The target was a glutathione transferase from Panagrolaimus.

Target sequence: MPIKLQYLGIRYLAEPARLILNYANEPFEDCRYNQENWEPIKASSPYNTVPILTVDGEQIAQSMAIYHYLARRFGLAGKGEIEIAKVEAIGEYFREMMNKILPYLLFLIGKNPGGTKVVLVKTVKLLLKKIRSHIKHYVTKLKKFIQI

Starting binder, a 68-residue minibinder: NIKKKLEKKIMKFFDALFEFFMAAIMAESASDSKSKKELVKIVFKKYEKLDKAFDDLFEALDEFLESD

Predicted complex (target, then binder):
């Protein structure tokens, strides 16, 4: 039976799972909910959370567990112990960045940031600069690898 | 409006970020050195898109800060 992915109608934590499924050309049911109807879906899950991936009737919760499962299933996890560890490190780094920046960005686009707007924008810009620097460092190391 | 413009740039930034990390995963998972070199070129292309998305987001944040 087809894989089912349940999340809000936004990209955030479900998007890496959607990208892996699409790269694999794996058909899946992309169930999208809103604030009015997502609570029963959360309540049905192992940890009262979304996203939820269902495979053959079995629910897998927690976004990082979902990413690791899909990566292994579709050959994106690497083949040796070192390669697997490096792939997992990329996923963990992505999660760390999301956890650090997403709450600030969501708060900025909320209804009333109030008098904290200046501090919040400066904080977000600082975090974005740090993330950008880390990504540039990774790419620089990758460029050196290719030249070898 | 300015908030909607910022929201759009935030979404484009996350799209570019996801694409970059997916390309990085694909390149790192490749065991064949020729395939790895090709996948790394894709990582560089996704990085260029992501780097522009950073610039666009910084600009939108500045505009948001200057708005009332």
């Amino acid at each position: 039976m087809p894989i089912k992915l349940q999340y809000l109608g936004i990209r955030y934590l479900a998007e890496p799972a959607r990208l892996i499924l699409n790269y694999a050309n794996e058909p899946f049911e992309d169930c999208r909910y809103n604030q009015e109807n997502w609570e029963p879906i959360k309540a049905s899950s192992p940890y009262n959370t979304v996203p939820i991936l269902t495979v053959d009737g079995e629910q897998i919760a927690q976004s990082m567990a979902i990413y690791h499962y899909l990566a292994r299933r579709f050959g994106l996890a690497g083949k040796g112990e070192i390669e697997i560890a490096k792939v997992e490190a990329i996923g963990e780094y992505f999660r760390e960045m999301m956890n650090k920046i997403l709450p600030y960005l969501l708060f900025l686009i909320g209804k009333n940031p109030g008098g904290t707007k200046v501090v919040l924008v400066k904080t977000v810009k600082l975090l974005l600069k740090k993330i950008r620097s880390h990504i540039k460092h990774y790419v620089t190391k990758l460029k050196k690898f290719i030249q070898i | 409006n300015i908030k909607k413009k910022l929201e759009k740039k935030i979404m484009k930034f996350f799209d570019a970020l996801f694409e970059f990390f997916m390309a990085a995963i694909m390149a790192e998972s490749a065991s064949d050195s020729k395939s790895k070199k090709e996948l790394v070129k894709i990582v560089f292309k996704k990085y260029e898109k992501l780097d522009k998305a950073f610039d666009d987001l910084f600009e939108a944040l500045d505009e948001f800060l200057e708005s009332d």

All structures and effects on binding were computed, not measured.

Round 1 tried F18Y+F21Q on the binder's first helix, and predicted binding was unchanged. Y18 traded the target's E15 and L19 for Y12, L13 and M98. Q21 gave up much of the phenylalanine's hydrophobic contact but hydrogen-bonded to the target's G91 backbone. Gains and losses may have cancelled, and the starting design stayed.

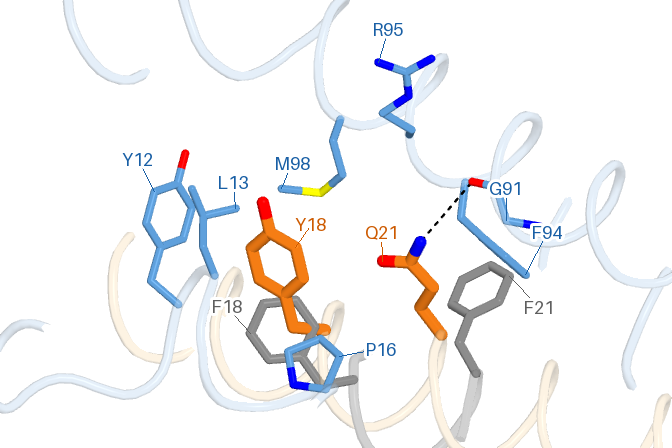
F18Y+F21Q near target Y12, G91, F94 and M98, with old side chains gray, new ones orange and target residues blue. Dashes in these pictures mark polar contacts in a single prediction; the text counts only contacts that most of the models share.

In round 2, F18I+M22W+E28M+Y47L was predicted to be harmless and was not kept. W22 reached the target's P16, I20, M64 and Y67, and M28 lay against I90, Y138, L142 and F145. On the second helix, however, L47 held only target V139, losing I135 and K136, which may have offset the new hydrophobic packing.

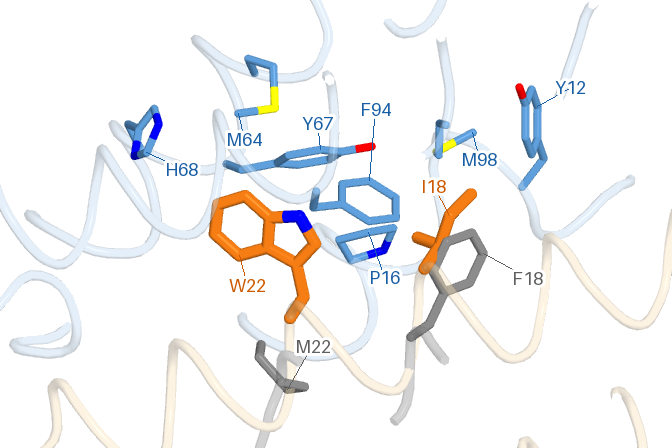
F18I and M22W with target Y12, P16, M64 and Y67.

Round 3 made F14M+F18Y, which improved predicted binding and became the best design so far. The flexible M14 kept the target's L102 and L105 and exchanged M98 and I101 for Y12, L106 and I109. Y18 took over M98 and also touched Y12. The pair plausibly shared this largely hydrophobic surface better than the phenylalanines had.

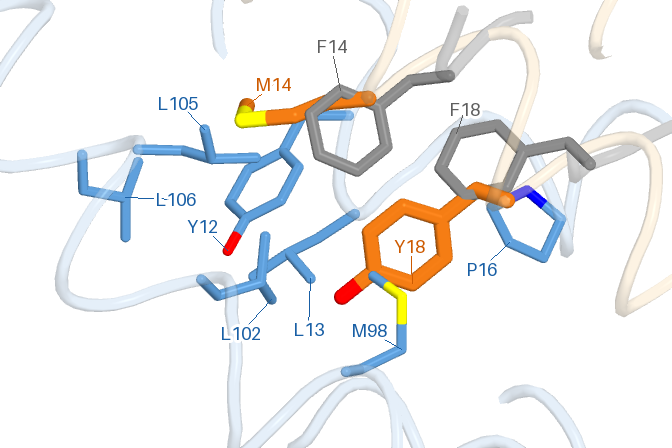
F14M+F18Y with target Y12, M98, L102 and L105.

M11V+F44W, in round 4, left predicted binding unchanged and was dropped. Position 11 only grazed the target's I109 with either side chain. On the second helix, W44 kept target V139 and K143 but lost L142 and I146, so the larger ring brought no extra packing.

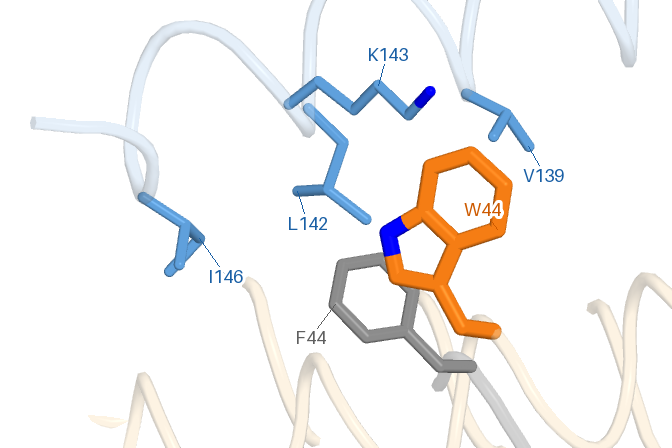
F44W with target V139, L142, K143 and I146.

Round 5 tested S29I+L39F, with no predicted effect, and neither swap was kept. S29 had hydrogen-bonded to the backbone of target L76. Isoleucine, which has no hydroxyl, instead rested against H68, A71 and V87, perhaps an even trade. F39 lost the leucine's contact with target Y23.

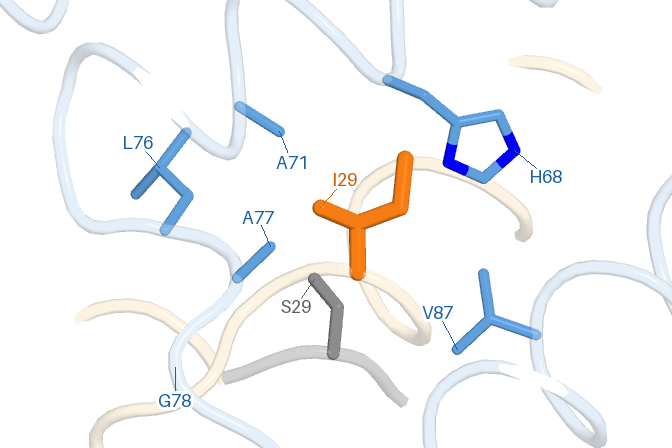
S29I with target H68, A71, L76 and V87.

Predicted binding was unchanged by F13W in round 6, and the swap was set aside. The indole kept the target's L128 and replaced L105 with I101 and I131. This aliphatic patch seemed to accept either aromatic ring.

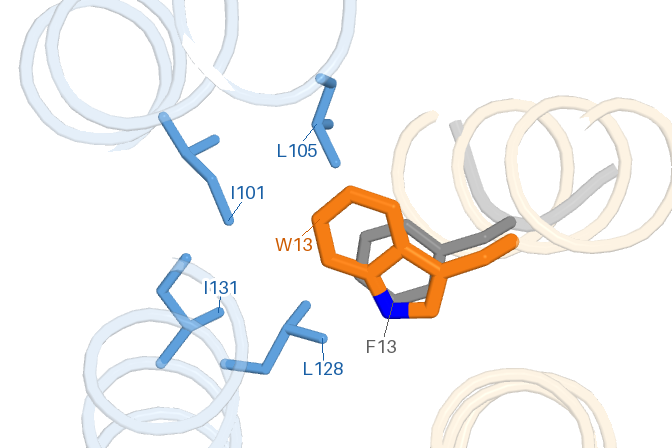
F13W with target I101, L105, L128 and I131.

Round 7 returned to F21Q, which was predicted to be helpful and joined the best design so far. F21 had touched the target's F94, M97, M98 and I135, whereas Q21 touched only F94, which binder F20 now also reached. Relief of crowding is possible, but the contacts did not explain the gain. F18Y+F21Q had made no difference in round 1, suggesting that the benefit depended on M14.

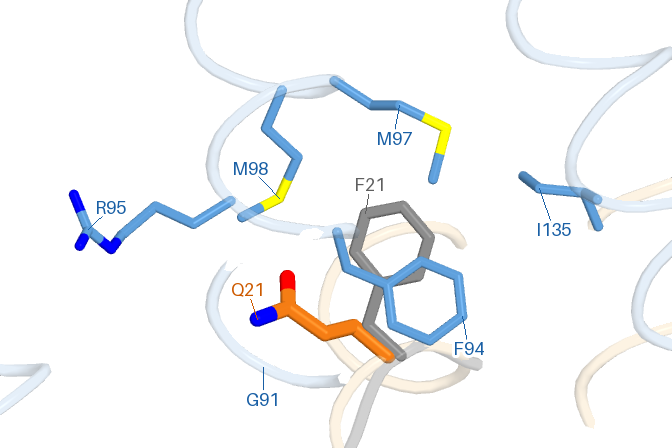
F21Q with target F94, M97, M98 and I135.

In round 8, K3R+M26R left predicted binding where it was and was not adopted. Near the binder's N-terminus, R3 kept the lysine's hydrogen bonds to the backbone of target L108 and K111, as suits a similar positive donor. R26 retained target Y23 but lost the methionine's contacts with L19, I20 and L76.

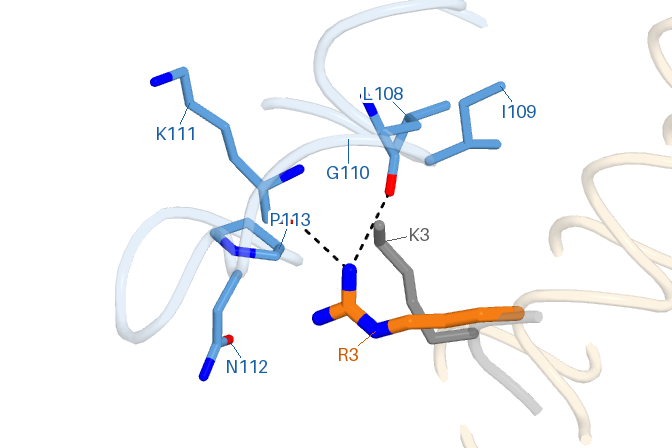
K3R with target L108, K111 and N112.

Round 9 took M26R alone, which was predicted to be harmless and was again left out. Once more, only target Y23 remained in contact, while binder D15 gained a salt bridge to target R11. The methionine's wider hydrophobic packing appeared dispensable or easily compensated.

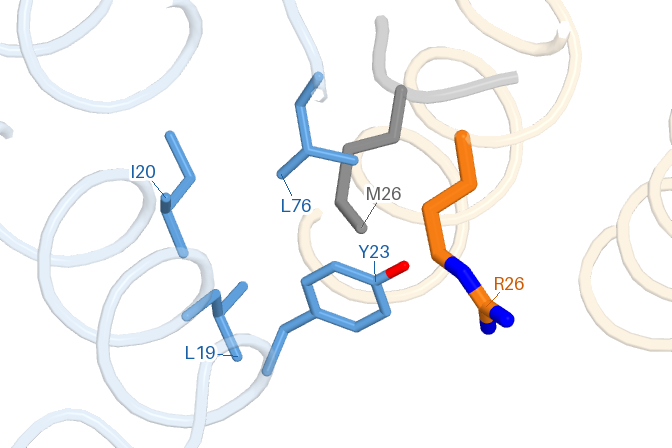
M26R with target L19, I20, Y23 and L76.

Q21D+D51N reduced predicted binding in round 10 and was rejected. D21 still touched the target's F94, but put a charge beside a hydrophobic ring, where shedding water is costly. On the second helix, neutral N51 turned a salt bridge with target R132 into a hydrogen bond. Either change could have been responsible.

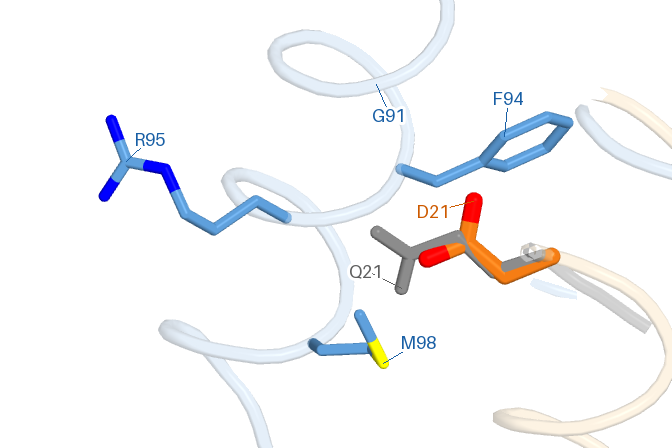
Q21D with target G91, F94, R95 and M98.

Round 11 combined F13M+E28Q+L50M+S67A, which was predicted to be very harmful and was discarded. M13 kept the target's L128 but lost L105, and Q28 lost both packing and a hydrogen bond with Y138. Near the binder's C-terminus, A67 lost the serine's hydrogen bonding to target K117, while M50 still met I135. The lost polar contacts and aromatic ring may have added up, though no swap was isolated.

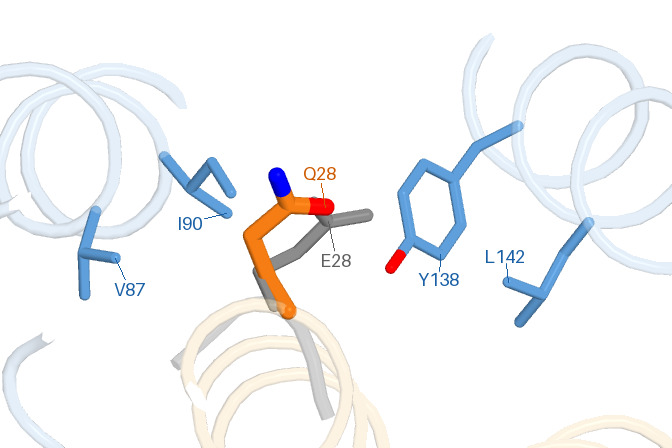
E28Q with target V87, I90, Y138 and L142.

With F13W+M26R+V40I+F58I in round 12, predicted binding improved, giving a new best design so far. W13 lay against the target's M98, I101 and L128, and R26 against Y23. The longer I40 added target F145 to L142 and I146, while I58 largely withdrew from the phenylalanine's site at K125, L128 and K129. F13W and M26R had each made no difference alone, so the gain may have come from the second-helix swaps or from the combination.

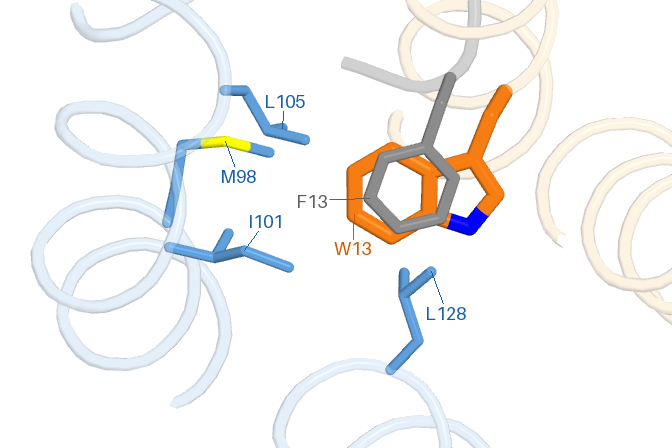
F13W with target M98, I101, L105 and L128.

Round 13 tried D51W, leaving predicted binding unchanged, and D51 stayed. The tryptophan lost the salt bridge to target R132 but kept the backbone hydrogen bond and lay along R132 and K136. Packing against these long side chains may have replaced the charge pair. The salt bridge was thus not essential, which cast some suspicion on D21 in round 10.

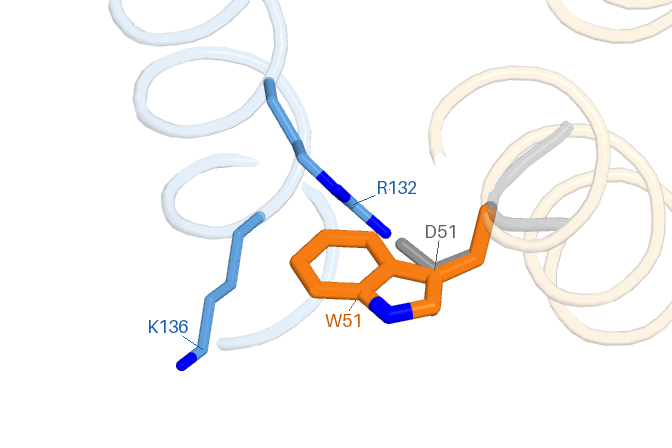
D51W with target R132 and K136.

Y18M+L65A was predicted to be harmful in round 14 and was not kept. Y18 had touched the target's R11, Y12, E15, P16 and M98 and hydrogen-bonded to the Y12 backbone, whereas M18 reached only E15 and L19. Late in the second helix, A65 kept target V121 but lost K117 and V118. Both sites lost packing, so either could account for the decline.

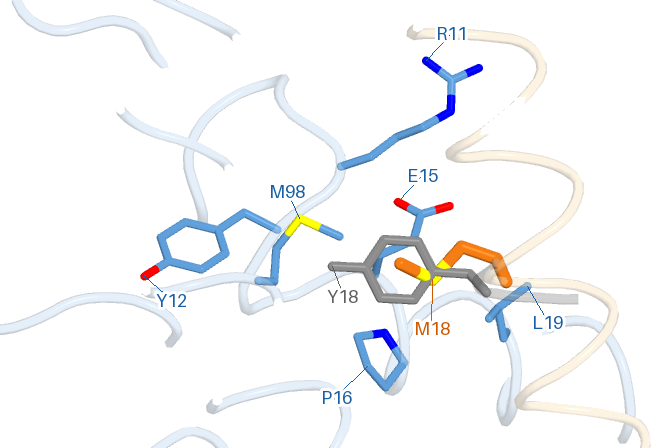
Y18M with target R11, Y12, E15, P16 and M98.

In round 15, M11I had no effect on predicted binding and was dropped. The methionine had rested on target R11, which the shorter, branched isoleucine only brushed. As in round 4, this position seemed to contribute little.

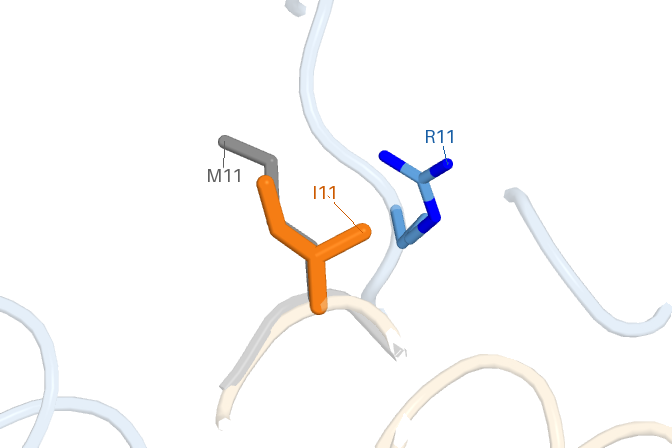
M11I with target R11.

Round 16 made E19Y, which was predicted to be harmless and was not carried forward. The glutamate had scarcely reached the target's L19, and the tyrosine settled against it. A ring suits a leucine neighbor, but this contact was apparently too small to matter.

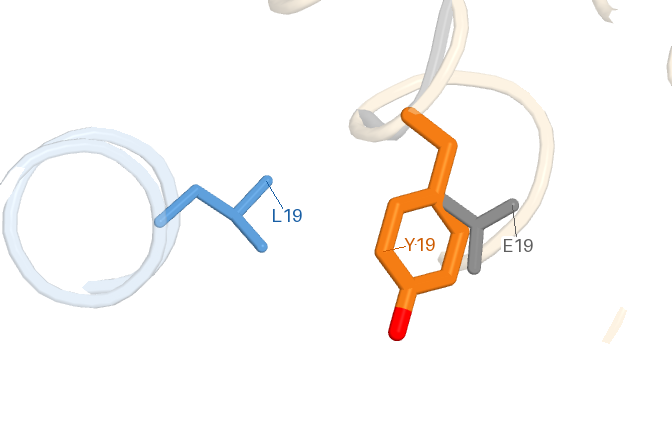
E19Y with target L19.

Predicted binding was unchanged with K3Y+L61V in round 17, so both swaps were left out. Y3 lay on the target's I109, as the lysine had by this stage. On the second helix, V61 shifted from target V124 to V121 and K125. Both positions seemed to preserve comparable packing.

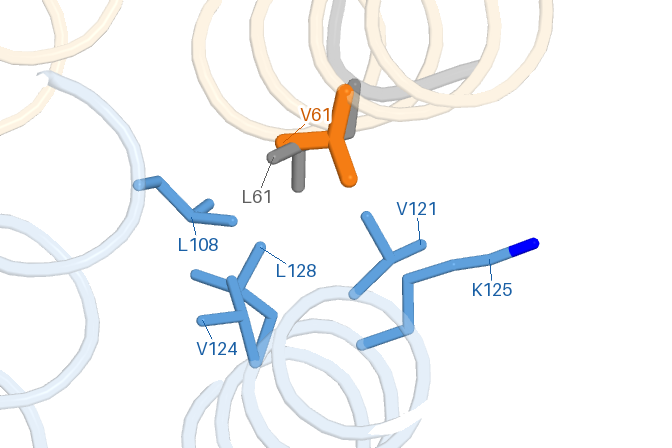
L61V with target V121, V124 and K125.

Round 18 tested I25V, with no predicted change, and I25 was retained. Valine met the target's I90 just as isoleucine had, suggesting that the smaller branched side chain was enough for this hydrophobic contact.

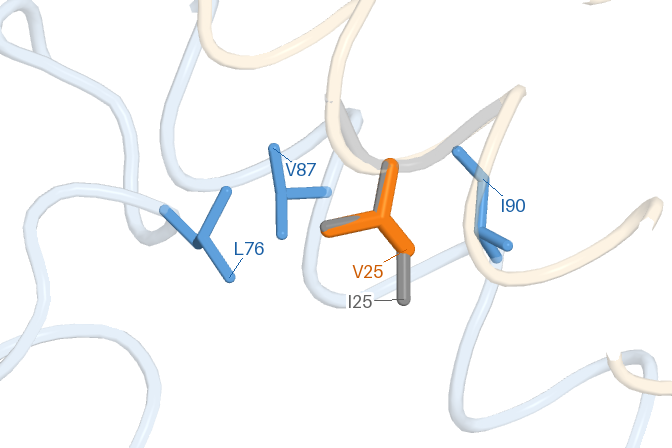
I25V with target L76, V87 and I90.

In round 19, D15F+R26S greatly reduced predicted binding and was rejected. F15 lay against the target's R11 and Y12 and removed a like-charge approach to E15, but it lost the salt bridge to R11. The short S26 left target Y23, which both methionine and arginine had reached, and only grazed L76. Either loss, or both, could explain the drop.

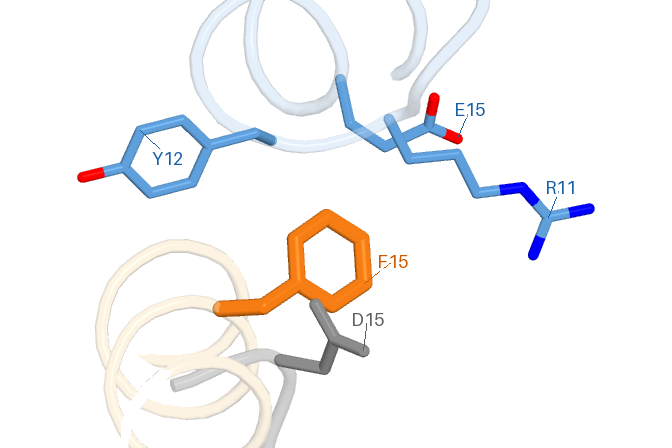
D15F with target R11, Y12 and E15.

The best design overall came from round 12 and carried F13W+F14M+F18Y+F21Q+M26R+V40I+F58I. Its predicted binding was greatly improved over the start, and its interface was modelled with confidence.

Final binder: NIKKKLEKKIMKWMDALYEFQMAAIRAESASDSKSKKELIKIVFKKYEKLDKAFDDLIEALDEFLESD

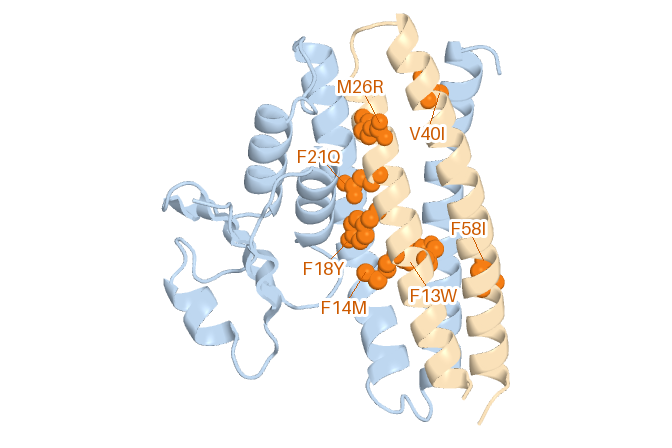
The final complex, with the target pale blue, the binder pale orange and side chains that differ from the start as orange spheres.

The predictions favored two helices covering a long hydrophobic surface, with polar contacts along its edges. On the first helix, they favored an aromatic residue at 13 against target I101 and L128, methionine at 14 with tyrosine at 18 around target R11, Y12 and M98, and, in that setting, neutral glutamine at 21 beside target F94. On the second, hydrophobic residues at 40, 44 and 47 covered the target from I135 to I146, while 61 and 65 covered V118 to V124. Binder F20, F54 and F64 also packed broadly, and D55 and D62 paired with target R132 and K125, though none of these was varied.

The models also favored keeping binder D15 opposite target R11, a long side chain at 26 against target Y23, and the hydrogen bonds from binder E28 and S67 to target Y138 and K117. They argued against a negative charge at 21 and against trimming 18 or 65. These preferences all came from combined swaps, so each remained tentative. Positions 3, 11, 19 and 25 tolerated the alternatives tried, and extra bulk at 19, 44 or 51 brought no predicted gain.